# A minibinder against a secreted actinomycete protein

Target, a secreted protein from Actinomycetes or possibly one domain of it: MNTELVSRTGTVPEQMIPTSPGDVLEGAVEYALAAVRPSERLDEVSNARQAEESLVDALRRTEPSADDALEQAVACAEAAAEHLRYGEFQEARLLLVAARGQLVRSHTRRR

Starting binder, 78 residues: GMKEAKAIYRYALNPGKEHRYDFTEEQKKEIIENVKGKSDEEIKAYIFMMLFLILKKQGKPTRISAEIFYKLDELDLN

Co-folded model of the target and the binder:
């Protein structure tokens, strides 16, 4: 159960800078995956727009890397955002699942 | 493109079986790393990604239909 509804201290800053490449993108990918479950949702257009915007914002903040897994995740997230724009949710989900997998691979293979 | 993606898919499903496509040891290691312990959805997503990346590198259209992709998977069920 998440308790983020209440800012317990309000004064303790969240980590403002990602501790590793892809942390920001990972959050956006997880958010978008939650948003693109079309079998359960009737407001897919609004959710898809928010997911696309979150992905685009995270992609803008993700620096180029020599890490092949991270770059694959970036390419997948970019393509997923495009699919979301055109209402192609099955394709977006496949690419988001793949991006999440590459972000996990990138995380485990970092020194 | 499509031939390589199908070969990766077949290898990912049955890495211990004999395969026509000659993967380098590095390629085999990468495929296993991406599919070991993963769900069917995760494995299919990885193959979809590989097809997308191959087409992108070739400068070809990259908006692949999931329906067409799953028909490819259906053809390889044997």
């Amino acid at each position: 159960m998440n308790t983020e509804l209440v800012s317990r201290t309000g004064t303790v800053p969240e980590q403002m800078i990602p501790t590793s490449p892809g942390d920001v993108l990972e959050g956006a990918v997880e958010y978008a995956l939650a948003a693109v479950r079309p079998s359960e949702r009737l407001d897919e257009v609004s959710n898809a727009r928010q997911a696309e915007e979150s992905l685009v914002d995270a992609l803008r903040r993700t620096e180029p890397s020599a890490d092949d897994a991270l770059e694959q995740a970036v390419a997948c997230a970019e393509a997923a955002a495009e699919h979301l724009r055109y209402g192609e949710f099955q394709e977006a989900r496949l690419l988001l699942v793949a991006a999440r997998g590459q972000l996990v691979r990138s995380h485990t293979r970092r020194r | 493109g499509m031939k390589e993606a199908k070969a990766i898919y077949r290898y990912a499903l049955n890495p211990g079986k004999e395969h026509r496509y000659d993967f380098t040891e590095e390629q085999k290691k990468e495929i296993i790393e991406n599919v070991k312990g993963k769900s069917d959805e995760e494995i299919k997503a990885y193959i979809f990604m590989m097809l997308f990346l191959i087409l992108k590198k070739q400068g070809k259209p990259t908006r692949i239909s999931a329906e067409i992709f799953y028909k490819l998977d259906e053809l390889d069920l044997n």

The site is a mostly helical face of the target. Ala75, Ala79, Leu94, Leu95, Val97 and Ala98 form a nonpolar patch, bordered by acidic Glu82, Glu88 and Glu91 and basic Arg93 and Arg105. The binder covers the patch with its second helix.

Every structure and outcome here comes from prediction, and no binding has been measured. Each round makes replacements in the binder and is compared with the parent, the best design so far.

## The central helix and its surroundings

Q: Binder Lys6, in a strand, and Ala12, in a loop, make no steady target contact. What do K6F and A12K do?

A: The design ranks better and becomes the parent. Neither new residue touches the target steadily. Binder Phe52 gains the target's Cys76, while Glu33 loses its salt bridge to target Arg105. These contacts do not explain the gain.

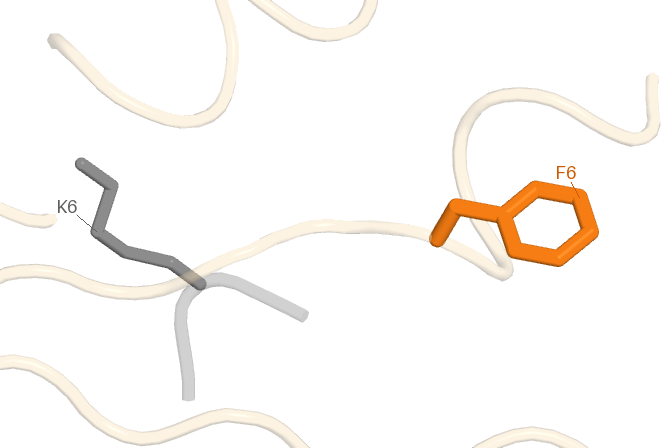
K6F, with the old binder laid onto the new pose and no target residue near enough to draw; close-ups show old side chains gray, new ones orange and target residues blue. Dashes in these pictures mark polar contacts in a single prediction; the text follows the consensus of the predictions, so the two can differ.

Q: In helix 2, Ala45 packs against the target's Leu94, Val97 and Ala98, and Phe48 against Glu91, Leu94 and Leu95. How do A45L and F48L fare?

A: The modelled interface deteriorates sharply. The pose shifts, leaving Leu45 only Ala98 and Leu48 only Leu95. Added bulk at 45, a lost ring at 48, or both may spoil the fit.

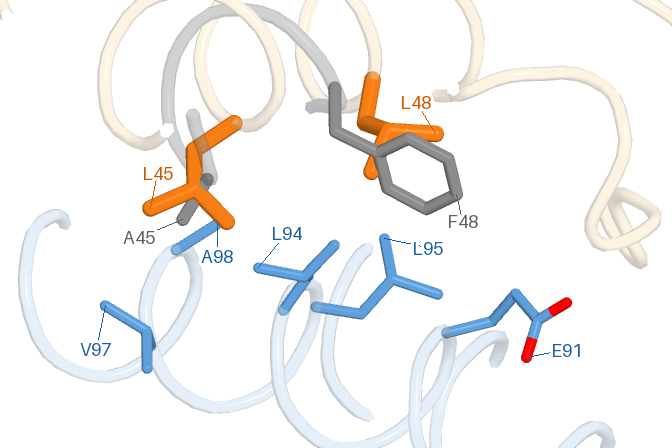
A45L and F48L with target Glu91, Leu94, Leu95, Val97 and Ala98.

Q: The binder's loop residue Leu75 has no steady target contact. What follows from L75E?

A: It outperforms the parent in silico and is carried forward. Glu75 makes no steady contact either, but binder Lys12 now packs against the target's Glu88 and Glu91, forming a salt bridge with Glu91. The benefit is probably indirect, through the positioning of that lysine.

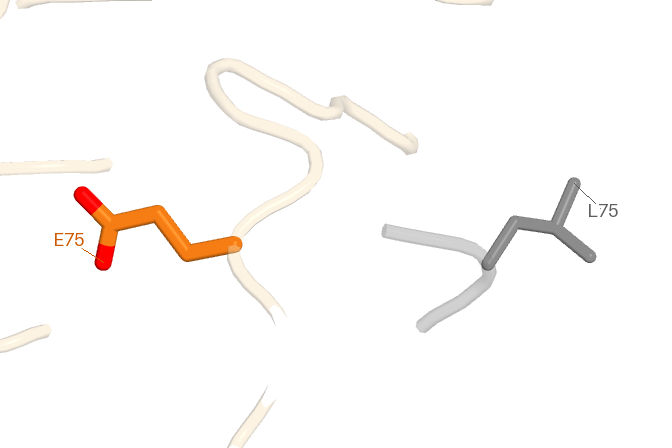
L75E, with the old binder laid onto the new pose and no target residue near enough to draw.

Q: Loop residue Glu67 also lacks a steady partner on the target. What about E67T?

A: The ranking is about level, so the parent stays. Thr67 finds no partner. Binder Ala66 loses its backbone hydrogen bond to target Glu91, which small gains elsewhere may offset.

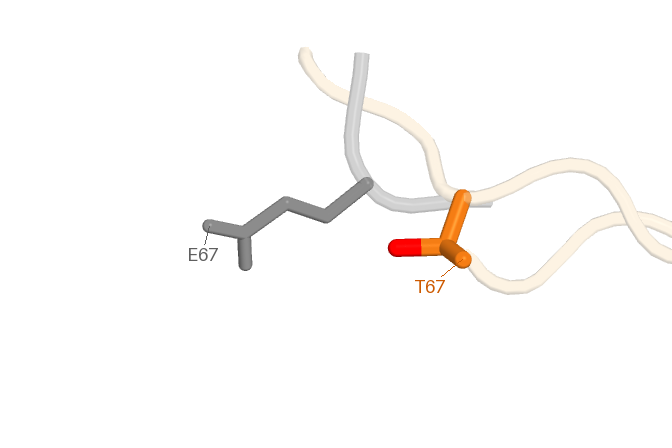
E67T, with no target residue near enough to draw.

## The acidic edge and nearby Leu94

Q: Lys12 pairs with the target's Glu91, and Phe48 lies against Glu91, Leu94 and Leu95. What happens with K12A and F48Y?

A: The pair ranks far worse. Tyr48 keeps the same neighbours, whereas Ala12 loses its hold on the target. The missing salt bridge is a likely cause, though the added hydroxyl may contribute.

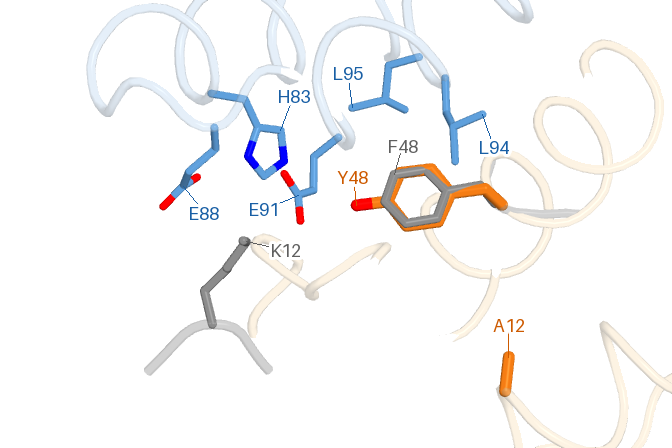
F48Y and K12A with target His83, Glu88, Glu91, Leu94 and Leu95.

Q: Lys12 touches the target's Glu88 and Glu91, while loop residue Arg63 lies along Glu82, His83 and Tyr86 and pairs with Glu88. How do K12R and R63M compare?

A: They roughly tie with the parent, which is kept. Met63 retains Glu82 and His83, and Arg12 forms a salt bridge with Glu88 instead of Glu91. Arg12 may be covering for the charge removed at 63.

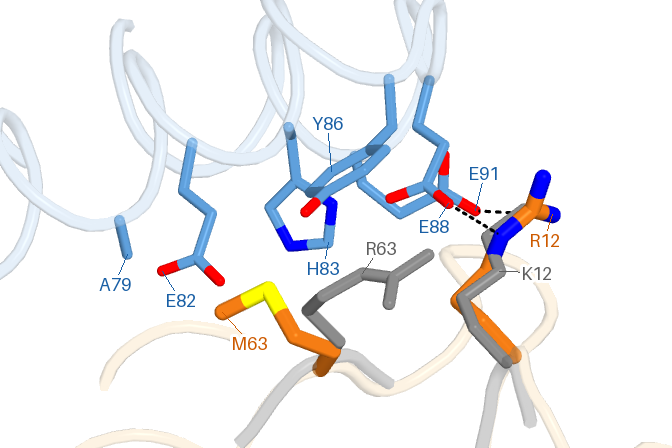
R63M and K12R with target Glu82, His83, Tyr86, Glu88 and Glu91.

Q: Lys44 in helix 2 rests on the target's Leu94, and loop residue Ser65 grazes Glu91. What is the effect of K44R and S65N?

A: The design underperforms in silico. Arg44 only brushes Leu94, Asn65 stays marginal, and binder Lys12 leaves both glutamates. Either replacement could be disturbing that edge.

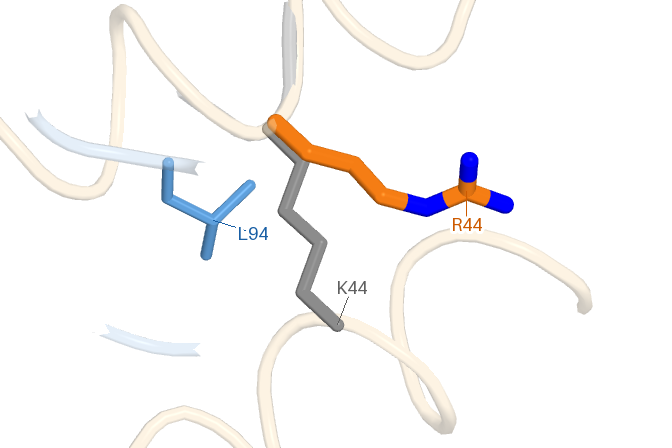
K44R with target Leu94.

Q: Lys12 lies against the target's Glu88 and Glu91. What does K12N do alone?

A: It is predicted to destabilize the complex greatly. Asn12 makes no steady contact, and binder Lys44 and Ala66 lose packing too. With only one replacement, the loss traces to position 12: a short, neutral amide presumably lacks the reach and charge these glutamates favor.

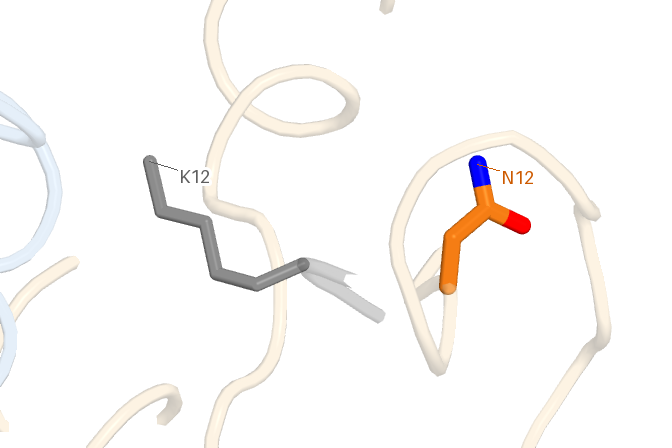
K12N, with the old binder laid onto the new pose and no target residue near enough to draw.

## Helix 2 and the loop beyond it

Q: In helix 2, Glu41 forms a salt bridge with the target's Arg93, and Met49 touches Cys76, Ala98 and Gln102. What comes of E41W and M49H?

A: The variant ranks worse. Trp41 spreads over Arg93, Leu94 and Val97 but cannot pair charges, and His49 loses Gln102. The extra packing may not repay the lost bridge, or polar histidine may suit this spot less than flexible methionine.

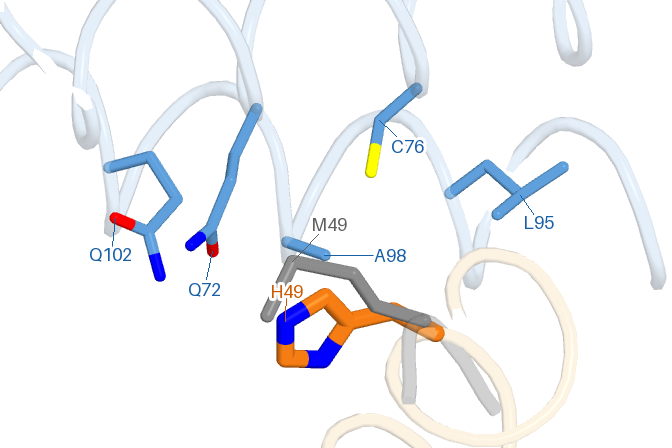
M49H with target Gln72, Cys76, Leu95, Ala98 and Gln102.

Q: Glu41 pairs with the target's Arg93, and its neighbour Glu42 skims Val97. How do E41D and E42V perform?

A: They fall far behind the parent in silico. Asp41 keeps the salt bridge and Val42 still skims Val97, but binder Lys12 disengages. Both new residues favor helices less than glutamate, which might unsettle helix 2.

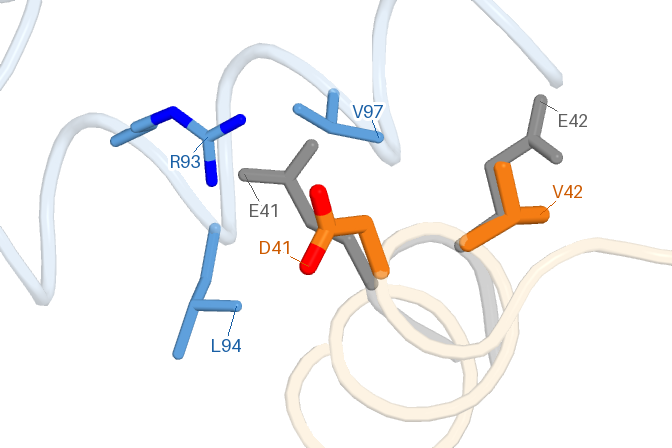
E41D and E42V with target Arg93, Leu94 and Val97.

Q: Tyr46 in helix 2 lightly touches the target's Gln102 and Arg105, and Phe48 covers Glu91, Leu94 and Leu95. What do Y46H and F48M yield?

A: A large deterioration of the modelled interface. His46 has no steady contact, Met48 keeps all three neighbours, and binder Lys12 loses its partners. Methionine may fill the space less well than a flat ring, but Y46H could equally be responsible.

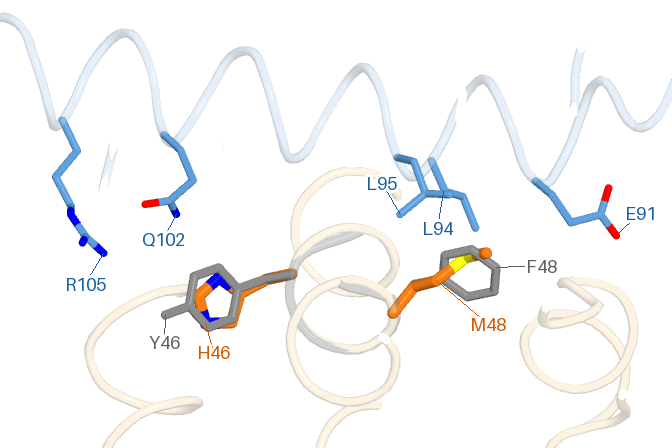
F48M and Y46H with target Glu91, Leu94, Leu95, Gln102 and Arg105.

Q: Phe48 sits on the target's Leu94 and Leu95 beside Glu91, and Arg63 bridges to Glu88. What happens with F48D and R63K?

A: The design ranks far worse. The model cannot place the binder with confidence, so no contacts can be read. Aspartate among leucines and next to a glutamate is chemically unfavorable, though R63K may share the blame.

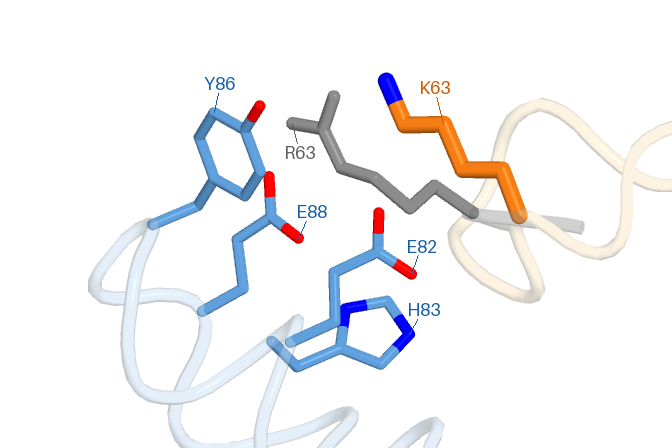
R63K, with the variant laid onto the parent's pose, beside target Glu82, His83, Tyr86 and Glu88.

Q: Tyr46 is just within reach of the target's Gln102 and Arg105, while Arg63 spans Glu82, His83, Tyr86 and Glu88. What about Y46R with R63K?

A: Strong destabilization of the complex is predicted. Arg46 brings positive charge close to Arg105. Lys63 keeps His83 and the Glu88 bridge but loses Glu82 and Tyr86, and binder Lys12 detaches. Repulsion at 46 is plausible, especially as position 63 tolerates reduced packing in round 6.

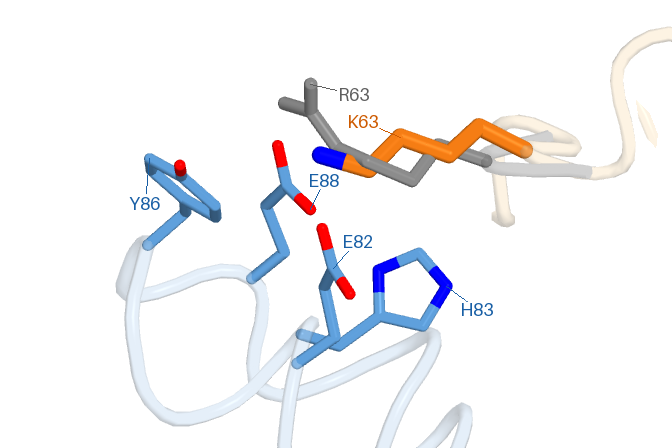
R63K with target Glu82, His83, Tyr86 and Glu88.

## The nonpolar patch and its borders

Q: Leu53 in helix 2 contacts the target's Gln72. What does L53F change?

A: The ranking holds about steady, and the parent remains. Phe53 adds the target's Ala75 and Cys76, but binder Phe52 gives up Cys76 and Leu95. The larger ring seems to redistribute packing without a net benefit.

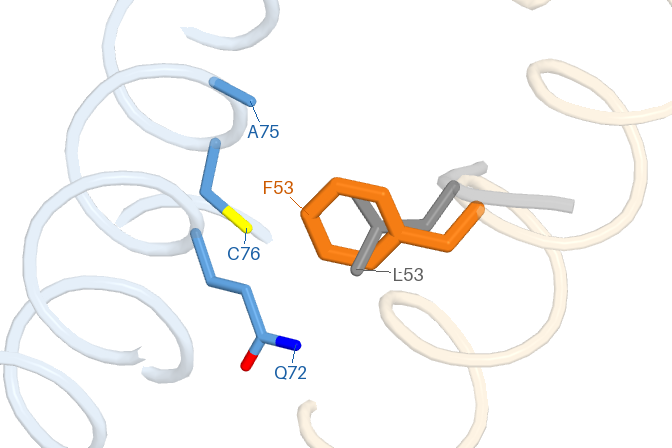
L53F with target Gln72, Ala75 and Cys76.

Q: Lys12 engages the target's Glu88 and Glu91, and Ala45 nestles among Leu94, Val97 and Ala98. How do K12Y and A45I rank?

A: Far worse than the parent. Tyr12 has no steady contact, and Ile45 loses Leu94. Losing the charge at 12 could suffice, although branched isoleucine may also crowd the patch, as leucine may in round 2.

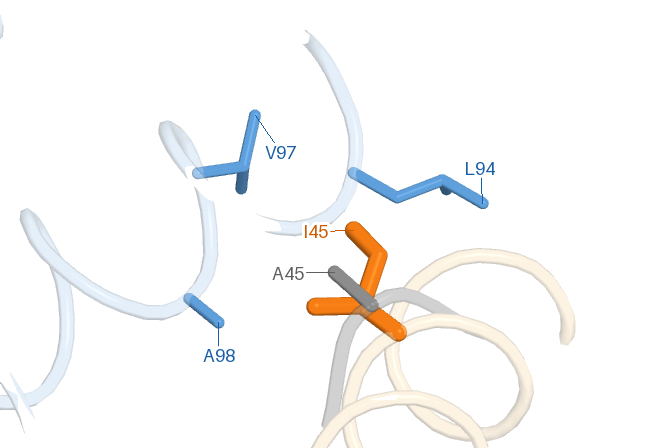
A45I with target Leu94, Val97 and Ala98.

Q: Glu41 bridges to the target's Arg93, and loop residue Ile64 has faint contact with His83 and Glu91. What results from E41P and I64H?

A: The modelled interface deteriorates badly. Neither new residue holds a contact, and binder Lys12 lets go, despite a new hydrogen bond from Thr62 to target Glu82. Proline removes the charge and may distort the helix, but its share is unresolved.

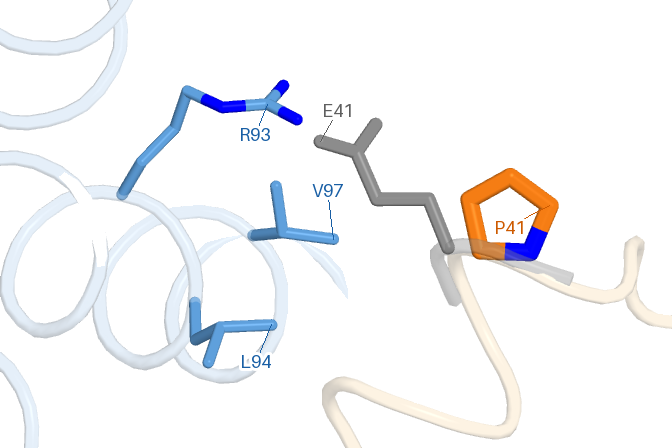
E41P with target Arg93, Leu94 and Val97.

Q: Lys44 lies against the target's Leu94. What is the outcome of K44G?

A: It heavily underperforms in silico. Gly44 hardly reaches Leu94, and binder Lys12 loses both glutamates. Lysine's hydrocarbon stem probably supplies useful packing, while glycine may also loosen the helix.

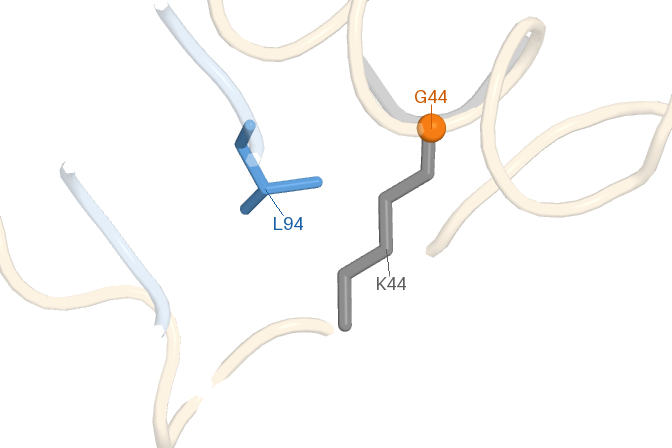
K44G with target Leu94.

## What this target wants

The best design comes from round 3 and carries K6F, A12K and L75E. It ranks far better than the start, with a confidently predicted interface.

Its sequence: GMKEAFAIYRYKLNPGKEHRYDFTEEQKKEIIENVKGKSDEEIKAYIFMMLFLILKKQGKPTRISAEIFYKLDEEDLN

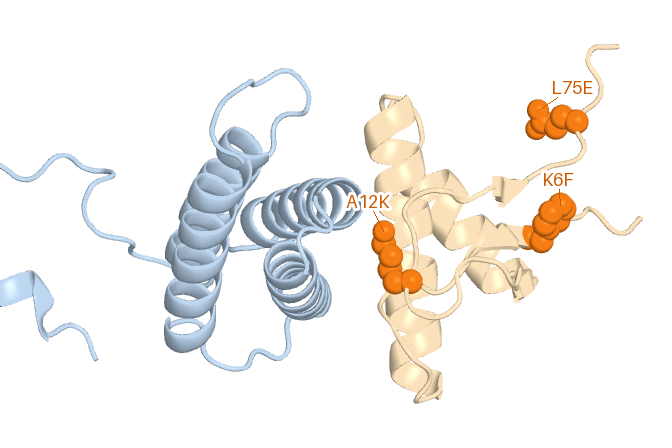
The final complex, target pale blue and binder pale orange, with side chains that differ from the start as orange spheres.

The predictions favor a nonpolar helix face on the target's patch: small Ala45, aromatic Phe48 and Phe52, flexible Met49, and leucine or phenylalanine at 53. Lys44 adds packing against the target's Leu94. Support for Ala45, Phe48 and Met49 comes from paired replacements, and for Phe52 from contacts alone.

Around the patch, they favor complementary charges. Position 12 needs a long, positive side chain facing the target's Glu88 and Glu91, and its contacts often vanish after replacements elsewhere. Binder Glu41 pairs with target Arg93, and Arg63 with Glu88, although methionine at 63 is tolerated alongside Arg12. Hydrogen bonds from binder Asn34 to target Arg105 and from the Ala66 backbone to Glu91 complete the rim.

The clearest things to avoid are a neutral residue at 12 and glycine at 44. More tentatively, the predictions disfavor bulk at 45, an acid at 48, proline at 41 and positive charge at 46 near the target's Arg105.